Engineer: The target is a SnoaL-like domain protein from Rosistilla oblonga: MSQFSDSPLLQKTREFVERVVNKGEFVEVMQDYFDDNEYVQIEGDGRTLNSKQEIIDFEVDALKSVTKYHGGTIGAIGVAQDDGNGNGVTMAEYSFSYDTTDGKTVVLEETQIAKWKNGKMVYNRYYFNPNA

The starting minibinder is: EAFGFLISAYQSPEQRERAVKLFRYARERGIFDPSDPDDRRTARAYADRLERSGLPDQAAELLRLLE

A model of the two together, with the target as the first chain:
Amino acid sequence: MSQFSDSPLLQKTREFVERVVNKGEFVEVMQDYFDDNEYVQIEGDGRTLNSKQEIIDFEVDALKSVTKYHGGTIGAIGVAQDDGNGNGVTMAEYSFSYDTTDGKTVVLEETQIAKWKNGKMVYNRYYFNPNA
Amino acid sequence: EAFGFLISAYQSPEQRERAVKLFRYARERGIFDPSDPDDRRTARAYADRLERSGLPDQAAELLRLLE
Repeated sequence: MSQFSDSPLLQKTREFVERVVNKGEFVEVMQDYFDDNEYVQIEGDGRTLNSKQEIIDFEVDALKSVTKYHGGTIGAIGVAQDDGNGNGVTMAEYSFSYDTTDGKTVVLEETQIAKWKNGKMVYNRYYFNPNA
Repeated sequence: EAFGFLISAYQSPEQRERAVKLFRYARERGIFDPSDPDDRRTARAYADRLERSGLPDQAAELLRLLE
């Protein structure tokens, strides 16, 4: 494989993570990047979510309790497979933190493994540090 | 109080327009309740921010969600 910079899915992953971490577009990236029909998500605790609509609604509801976003950092980003036609596997490591209405600060350090089909994510598996 | 993330994170004009779309989505999905005092207070606070930032059309659009 000649270079990561040649991967369209790597570029889409960079854009995805930039919009999440640096622009706070948590809901918008789900709307733009997740497949409407085949999306599956595995949470860090093993729970499976089988609906793009359900996860977006959950995130919008959770944002009601966020009082301040502190930003974060973008770590390693990679591509394991990219066939050039929007199918493949990518990974991204990032962190961010925010305050909630109960006065707490949440820090999330997360790694995402994404499977892509026709330019949309159809599968996401999230791993996170529960002690962060 | 509710949606405080949008108030603190969405500072540029482009981001503020996205925030209005998010309120509309939340209204359409039943997550934002225009009869809920906390939701109304948050929308009004954000609309005030929009007006003071030179975006009165967006502020008016947001306030219409309360009707």

Analyst: All structures and binding effects here are computed, not measured.

Engineer: The first trial pairs G4E with A43V. In the binder's first helix, Gly4 makes a backbone hydrogen bond with target Val66; Ala43, in its third, has no steady contact. Verdict?

Analyst: Predicted neutral, so the starting sequence remains the working design. Glu4 only grazes target Val66 and Thr67, and Val43 stays out of contact. The pose shifts, and binder Phe5, Ser8 and Gln15 lose hydrogen bonds to the target's backbone. Why that costs so little is unclear.

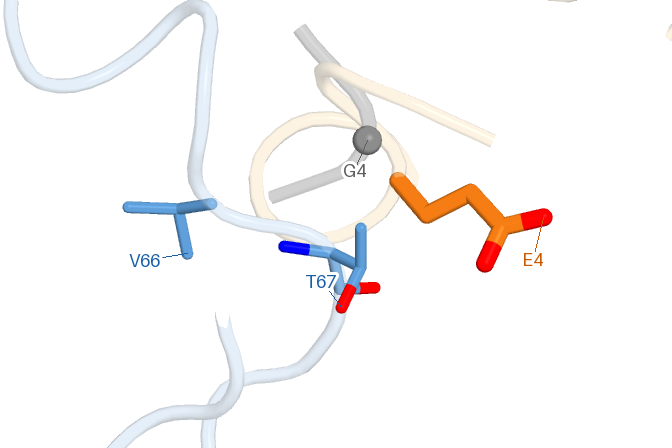
G4E beside target Val66 and Thr67, with the old side chain gray, the new one orange and target residues blue. Here and below, any dashes link polar atoms that lie close in one sampled model; a bond that most other predictions lack is treated as absent in the text.

Engineer: Binder Phe32, in a loop, has no steady contact, while Asp39, in the third helix, forms a salt bridge with target Lys64. How would you classify F32L with D39E?

Analyst: Affinity-enhancing in the prediction, and both carry forward. Glu39 keeps the bridge, and Leu32 has no partner. Binder Phe5 gains contacts with target Thr67 and Lys68, and Leu22 with target Val60, though Ala2 loses its packing. The longer acid may let the binder settle differently, but neither substitution is isolated.

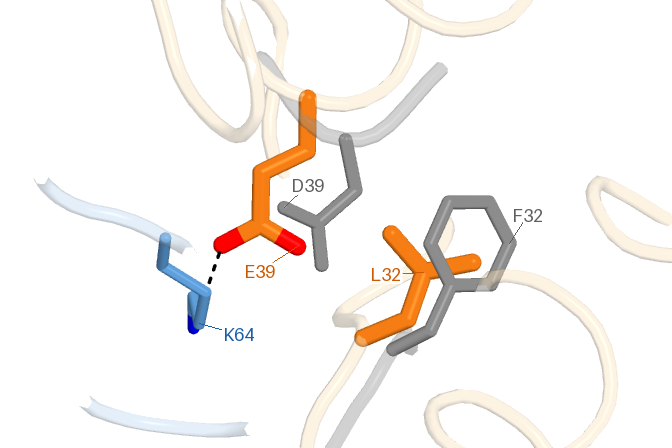
D39E and F32L with target Lys64.

Engineer: Binder Ser8, in the first helix, grazes target Lys68. Tyr25, in the second, hydrogen-bonds to target Gln53 and Asp57 and rests against Ile56 and Val60. What's the likely effect of S8Y with Y25Q?

Analyst: A large predicted loss, so neither is kept. No reliable pose emerges. Glutamine can hydrogen-bond but probably cannot cover that nonpolar patch as a ring does; added bulk at position 8 may also matter.

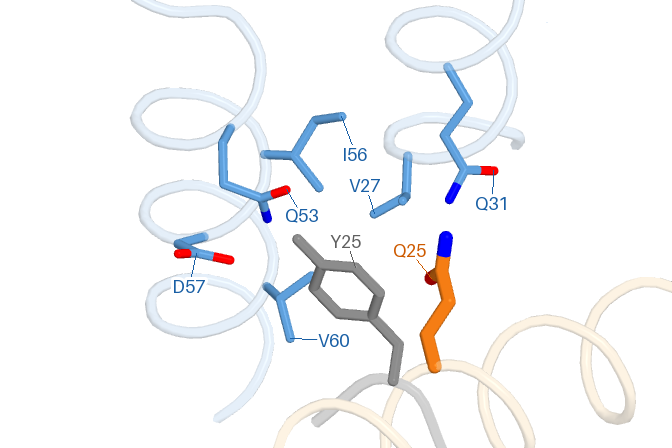
Y25Q laid onto the earlier pose, near target Gln53, Ile56, Asp57 and Val60.

Engineer: Glu17 and Glu51, in the binder's second and third helices, have no steady target contacts. Gain, loss or no change from E17K with E51R?

Analyst: A computed gain, and this becomes the working design. Neither new residue engages the target. Binder Phe3, Gln15 and Tyr25 add contacts with target Val60, Glu25 and Asp57 respectively, while binder Tyr10 and Arg18 lose some. Extra positive charge may suit this acid-rich site from a distance.

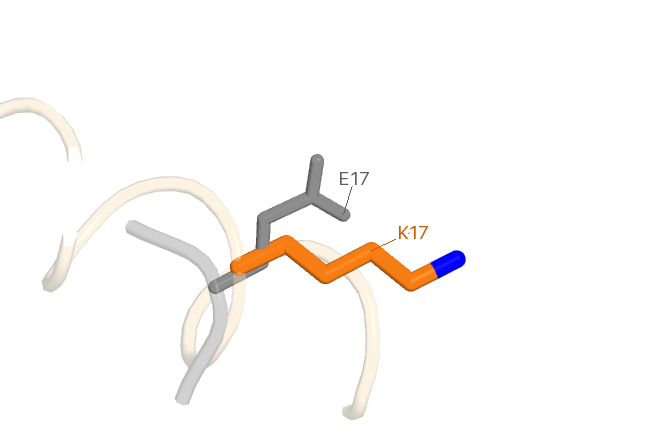
E17K, with no target residue near enough to draw.

Engineer: Ala2, in the binder's opening loop, brushes target Lys64; Thr42, in its third helix, has no steady contact. Tell me if A2V with T42S compromises binding.

Analyst: It doesn't; predicted binding strengthens, and both are kept. Val2 packs against target Lys64, and binder Tyr10 against target Glu25. Valine plausibly covers more of lysine's hydrocarbon stem, though Ser42 could help indirectly.

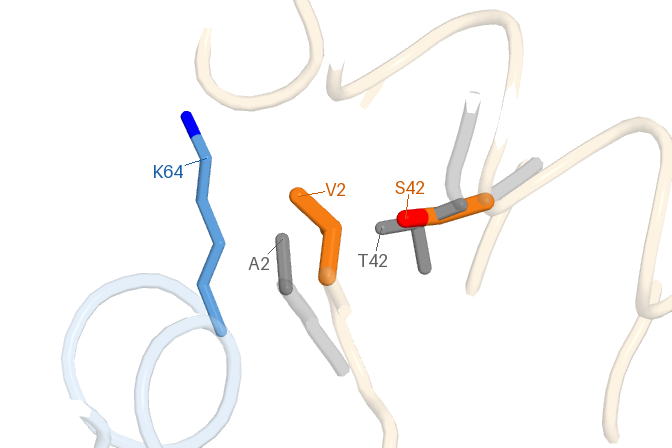
A2V and T42S with target Lys64.

Engineer: In the binder's second helix, Arg18 pairs with target Glu25, touches Glu28 and lies near the like-charged Arg19. Binder Tyr25 contacts target Ile56, Asp57 and Val60. Verdict on R18Q with Y25H?

Analyst: Strongly detrimental as modelled, and both are dropped. The binder cannot be placed with confidence. Glutamine cannot form the salt bridge and histidine offers a smaller, more polar ring, so either could be responsible.

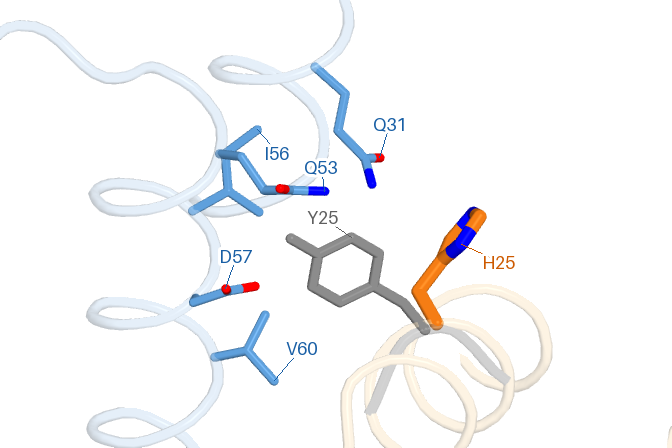
Y25H laid onto the earlier pose, near target Ile56, Asp57 and Val60.

Engineer: Binder Gly4 bonds to target Val66's backbone, and binder Glu39 pairs with target Lys64. Classify G4D with E39S.

Analyst: Sharply affinity-reducing by prediction; the working design stands. Asp4 touches target Thr67 instead, Ser39 loses the bridge, and binder Ala9 leaves target Tyr69. The missing charge pair is a plausible cause, but aspartate may contribute.

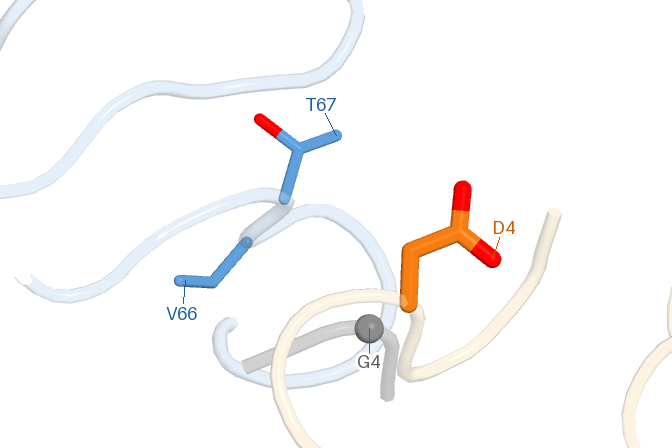
G4D beside target Val66 and Thr67.

Engineer: Leu22, in the binder's second helix, lies against target Val27 and Val60. What's the likely effect of L22T with E39Y, which replaces target Lys64's salt-bridge partner?

Analyst: A large loss is expected, so neither stays. The pose is uncertain. Threonine is probably too short and polar to span the valines, and tyrosine lacks the acid's charge.

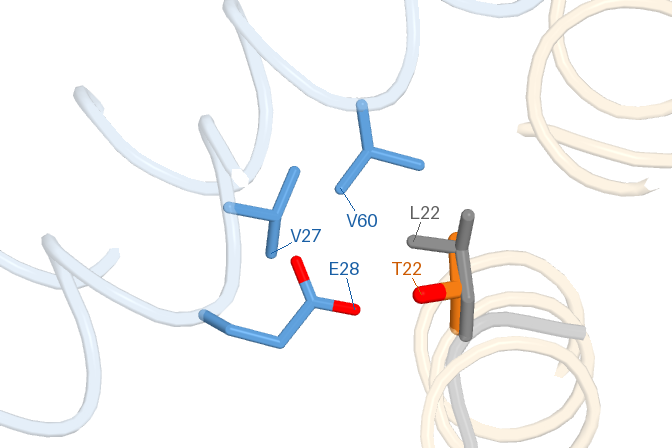
L22T laid onto the earlier pose, near target Val27, Glu28 and Val60.

Engineer: In the binder's loops, Tyr10 contacts target Glu25 and Glu28, while Ile31 sits against target Asp57, Val60, Asp61 and Lys64. Gain, loss or no change from Y10N with I31D?

Analyst: A large computed loss, with no dependable pose, and both are discarded. Asp31 would probably be repelled by the target's aspartates, while asparagine offers less packing surface than tyrosine.

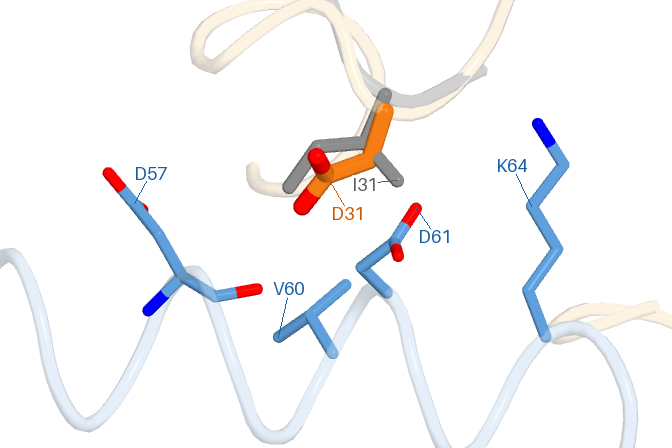
I31D laid onto the earlier pose, near target Asp57, Val60, Asp61 and Lys64.

Engineer: Binder Val2 touches target Lys64, and binder Tyr25 covers target Ile56 and Val60 while bonding to Asp57. Tell me if V2A with Y25V compromises binding.

Analyst: Yes, predicted binding suffers badly, so the working design is unchanged. No clear placement emerges. Valine is nonpolar but lacks tyrosine's reach and hydroxyl, and trimming position 2 may add to the cost.

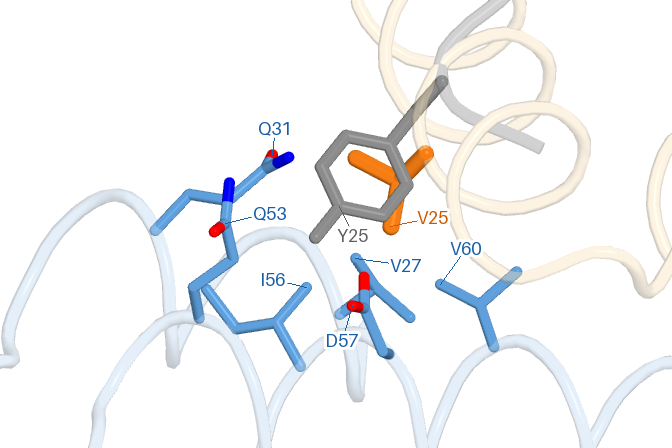
Y25V laid onto the earlier pose, near target Ile56, Asp57 and Val60.

Engineer: Phe3, in the binder's opening loop, packs against target Val60, Leu63 and Lys64; Phe5, in its first helix, against target Leu63 and Val66. Both also make backbone hydrogen bonds. Verdict on F3L with F5A?

Analyst: Predicted to be very detrimental, and not adopted. The binding arrangement is unresolved. Removing both rings probably strips away the hydrophobic packing that holds those backbone bonds in register.

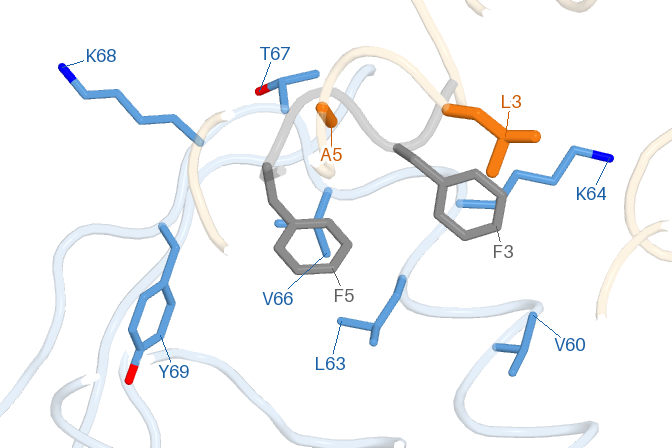
F3L and F5A laid onto the earlier pose, near target Val60, Leu63, Lys64 and Val66.

Engineer: Binder Phe3 and Tyr25 both touch target Val60, alongside Leu63 and Ile56 respectively. Classify F3Y with Y25K.

Analyst: Strongly affinity-reducing as computed, with no trustworthy pose; neither carries forward. Lysine might pair with target Asp57 but cannot supply a flat ring. Each Tyr25 replacement so far accompanies a large predicted loss, which suggests the tyrosine matters, although none comes alone.

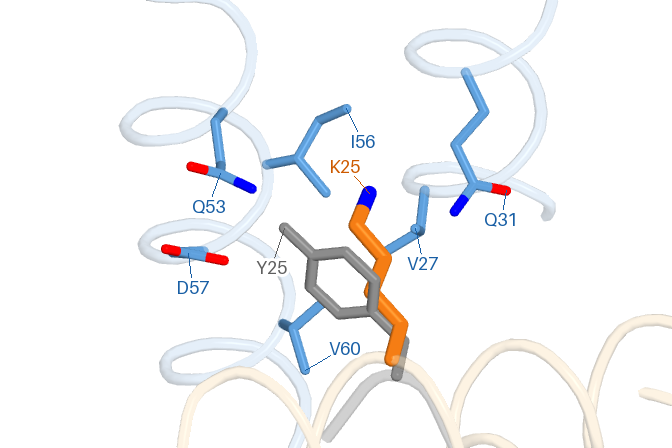
Y25K laid onto the earlier pose, near target Ile56, Asp57 and Val60.

Engineer: In the binder's first helix, Gly4 bonds to target Val66's backbone and Ile7 has no steady contact. What's the likely effect of G4E with I7D?

Analyst: A large predicted gain, giving a new working design. Glu4 trades that bond for packing against target Thr67, and Asp7 stays out of contact. The contacts hardly explain the size of the gain. G4E with A43V is neutral in the first trial, so I7D or the intervening substitutions may matter.

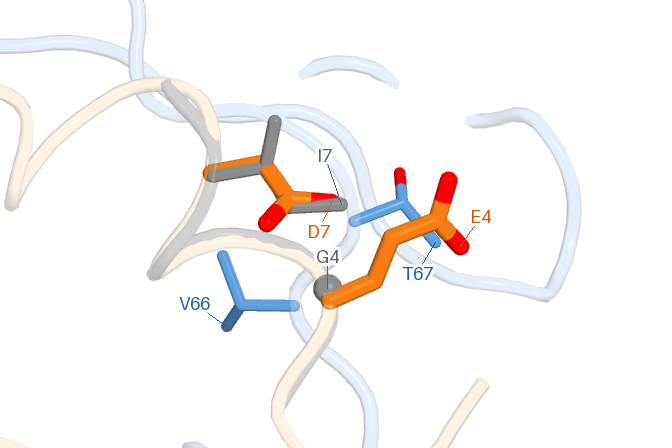
G4E and I7D with target Val66 and Thr67.

Engineer: Binder Phe3 lies against target Val60, Leu63 and Lys64, and binder Glu4 against target Thr67. Gain, loss or no change from F3M with E4L?

Analyst: A steep modelled loss, so both are rejected. The variant has no convincing pose. Flexible methionine may fill the ring's place poorly, and losing the acid at position 4 may hurt too.

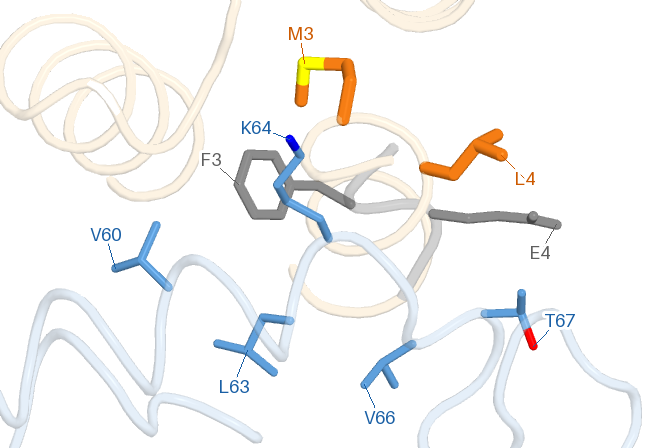
F3M and E4L laid onto the earlier pose, near target Val60, Leu63, Lys64 and Thr67.

Engineer: Glu1, at the binder's tip, skims target Lys64. Arg29, in its second helix, touches target Gln53 and forms a salt bridge with Asp57. Tell me if E1Y with R29K compromises binding.

Analyst: Yes, severely in the prediction, and neither is kept. Tyr1 makes backbone bonds with target Lys64 and Val66 and touches Thr101. Lys29 keeps the bridge but loses the packing. Binder Val2 and Phe5 gain contacts, yet Phe3 loses its backbone bond and its hold on target Val60 and Leu63. The opening segment seems to slip, displacing a useful anchor.

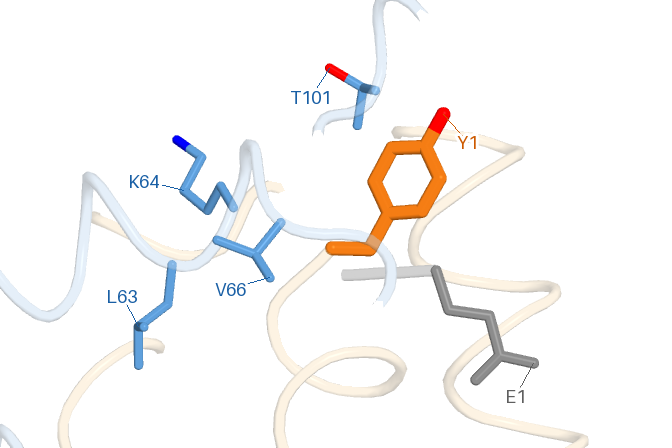
E1Y near target Leu63, Lys64, Val66 and Thr101, with the old binder laid onto the new pose.

Engineer: Binder Glu4 touches target Thr67. Binder Phe5 packs against target Leu63 and Val66, with backbone bonds to Val66 and Thr67. Verdict on E4L with F5W?

Analyst: Detrimental as predicted, so the working design holds. Leu4 still touches target Thr67. Trp5 retains phenylalanine's contacts, reaches target Phe26 and Lys68, and hydrogen-bonds to Leu63's backbone. These added contacts don't explain the decline; the lost charge or the bulkier ring might.

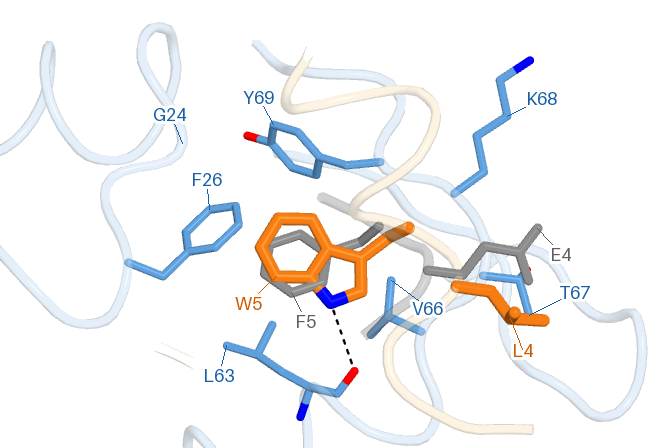
E4L and F5W with target Phe26, Leu63, Val66, Thr67 and Lys68.

Engineer: Binder Arg18 now forms salt bridges with target Glu25 and Glu28, and binder Glu39 with target Lys64. Classify R18K with E39G.

Analyst: Markedly affinity-reducing as modelled; both are dropped. Lys18 keeps only the Glu25 bridge, and Gly39 has no partner. Binder Phe3 again loses packing and its backbone bond, though Phe5 and Ser8 gain contacts. The lost charge pairs probably help position the binder, and glycine may also loosen its helix.

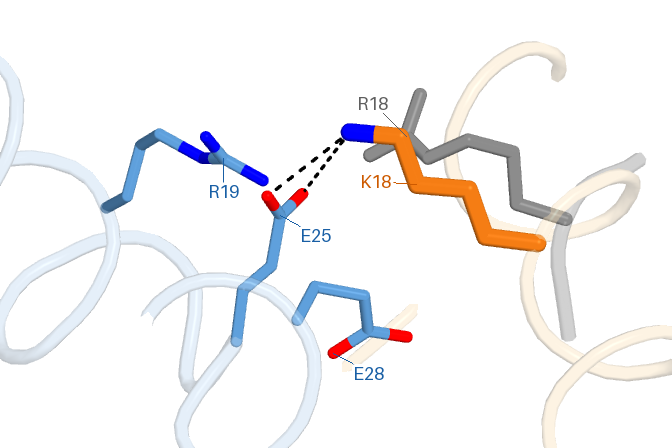
R18K with target Arg19, Glu25 and Glu28.

Engineer: Binder Phe3 covers target Val60, Leu63 and Lys64, while binder Glu4 meets target Thr67. What's the likely effect of F3S with E4D?

Analyst: A large predicted loss, and neither is retained. Ser3 has no steady contact, while Asp4 still touches target Thr67. Binder Val2 and Phe5 pick up packing, but Phe5 loses its backbone bonds and Tyr10 its packing against target Glu28. Small, polar serine probably cannot anchor this segment, though the shorter acid may share the blame.

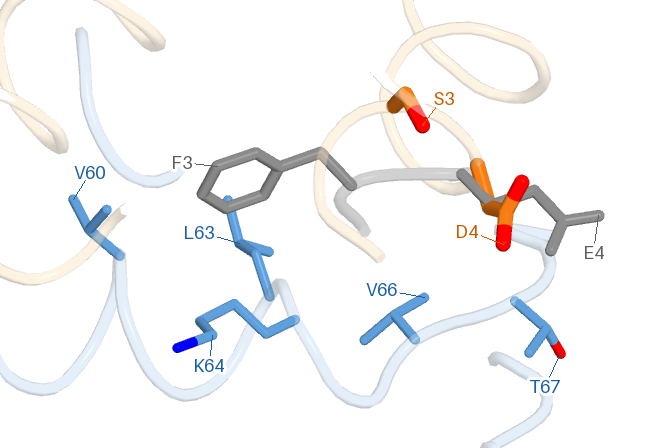
F3S and E4D with target Val60, Leu63, Lys64, Val66 and Thr67.

Engineer: Which design is best overall?

Analyst: The one carrying A2V, G4E, I7D, E17K, F32L, D39E, T42S and E51R. It is predicted to bind far better than the start, with a confidently modelled interface: EVFEFLDSAYQSPEQRKRAVKLFRYARERGILDPSDPDERRSARAYADRLRRSGLPDQAAELLRLLE

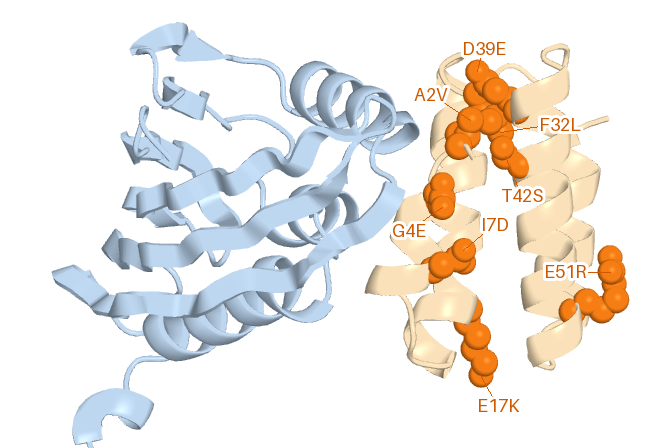
The final complex, with the target pale blue, the binder pale orange and side chains that differ from the start as orange spheres.

Engineer: What does this target want from a binder?

Analyst: The predictions favor a hydrophobic center: binder Phe3 and Phe5 over target Val60, Leu63 and Val66, with backbone bonds along Lys64 to Thr67. Binder Leu22 spans target Val27 and Val60, binder Ile31 adds nonpolar packing, and binder Tyr25 covers target Ile56 and Val60 while hydrogen-bonding to Asp57.

Around that, they favor complementary charges: binder Arg18 for target Glu25 and Glu28, Arg29 for target Asp57, and Glu39 for target Lys64. The predicted gains leave the central residues intact and change the edges, as with Val2 and Glu4, along with positions outside the interface.

They disfavor shrinking the aromatic anchors, removing salt bridges, placing an acid beside the target's aspartates, and adding contacts at the expense of binder Phe3. Because the substitutions come in pairs, each single-position preference remains an inference.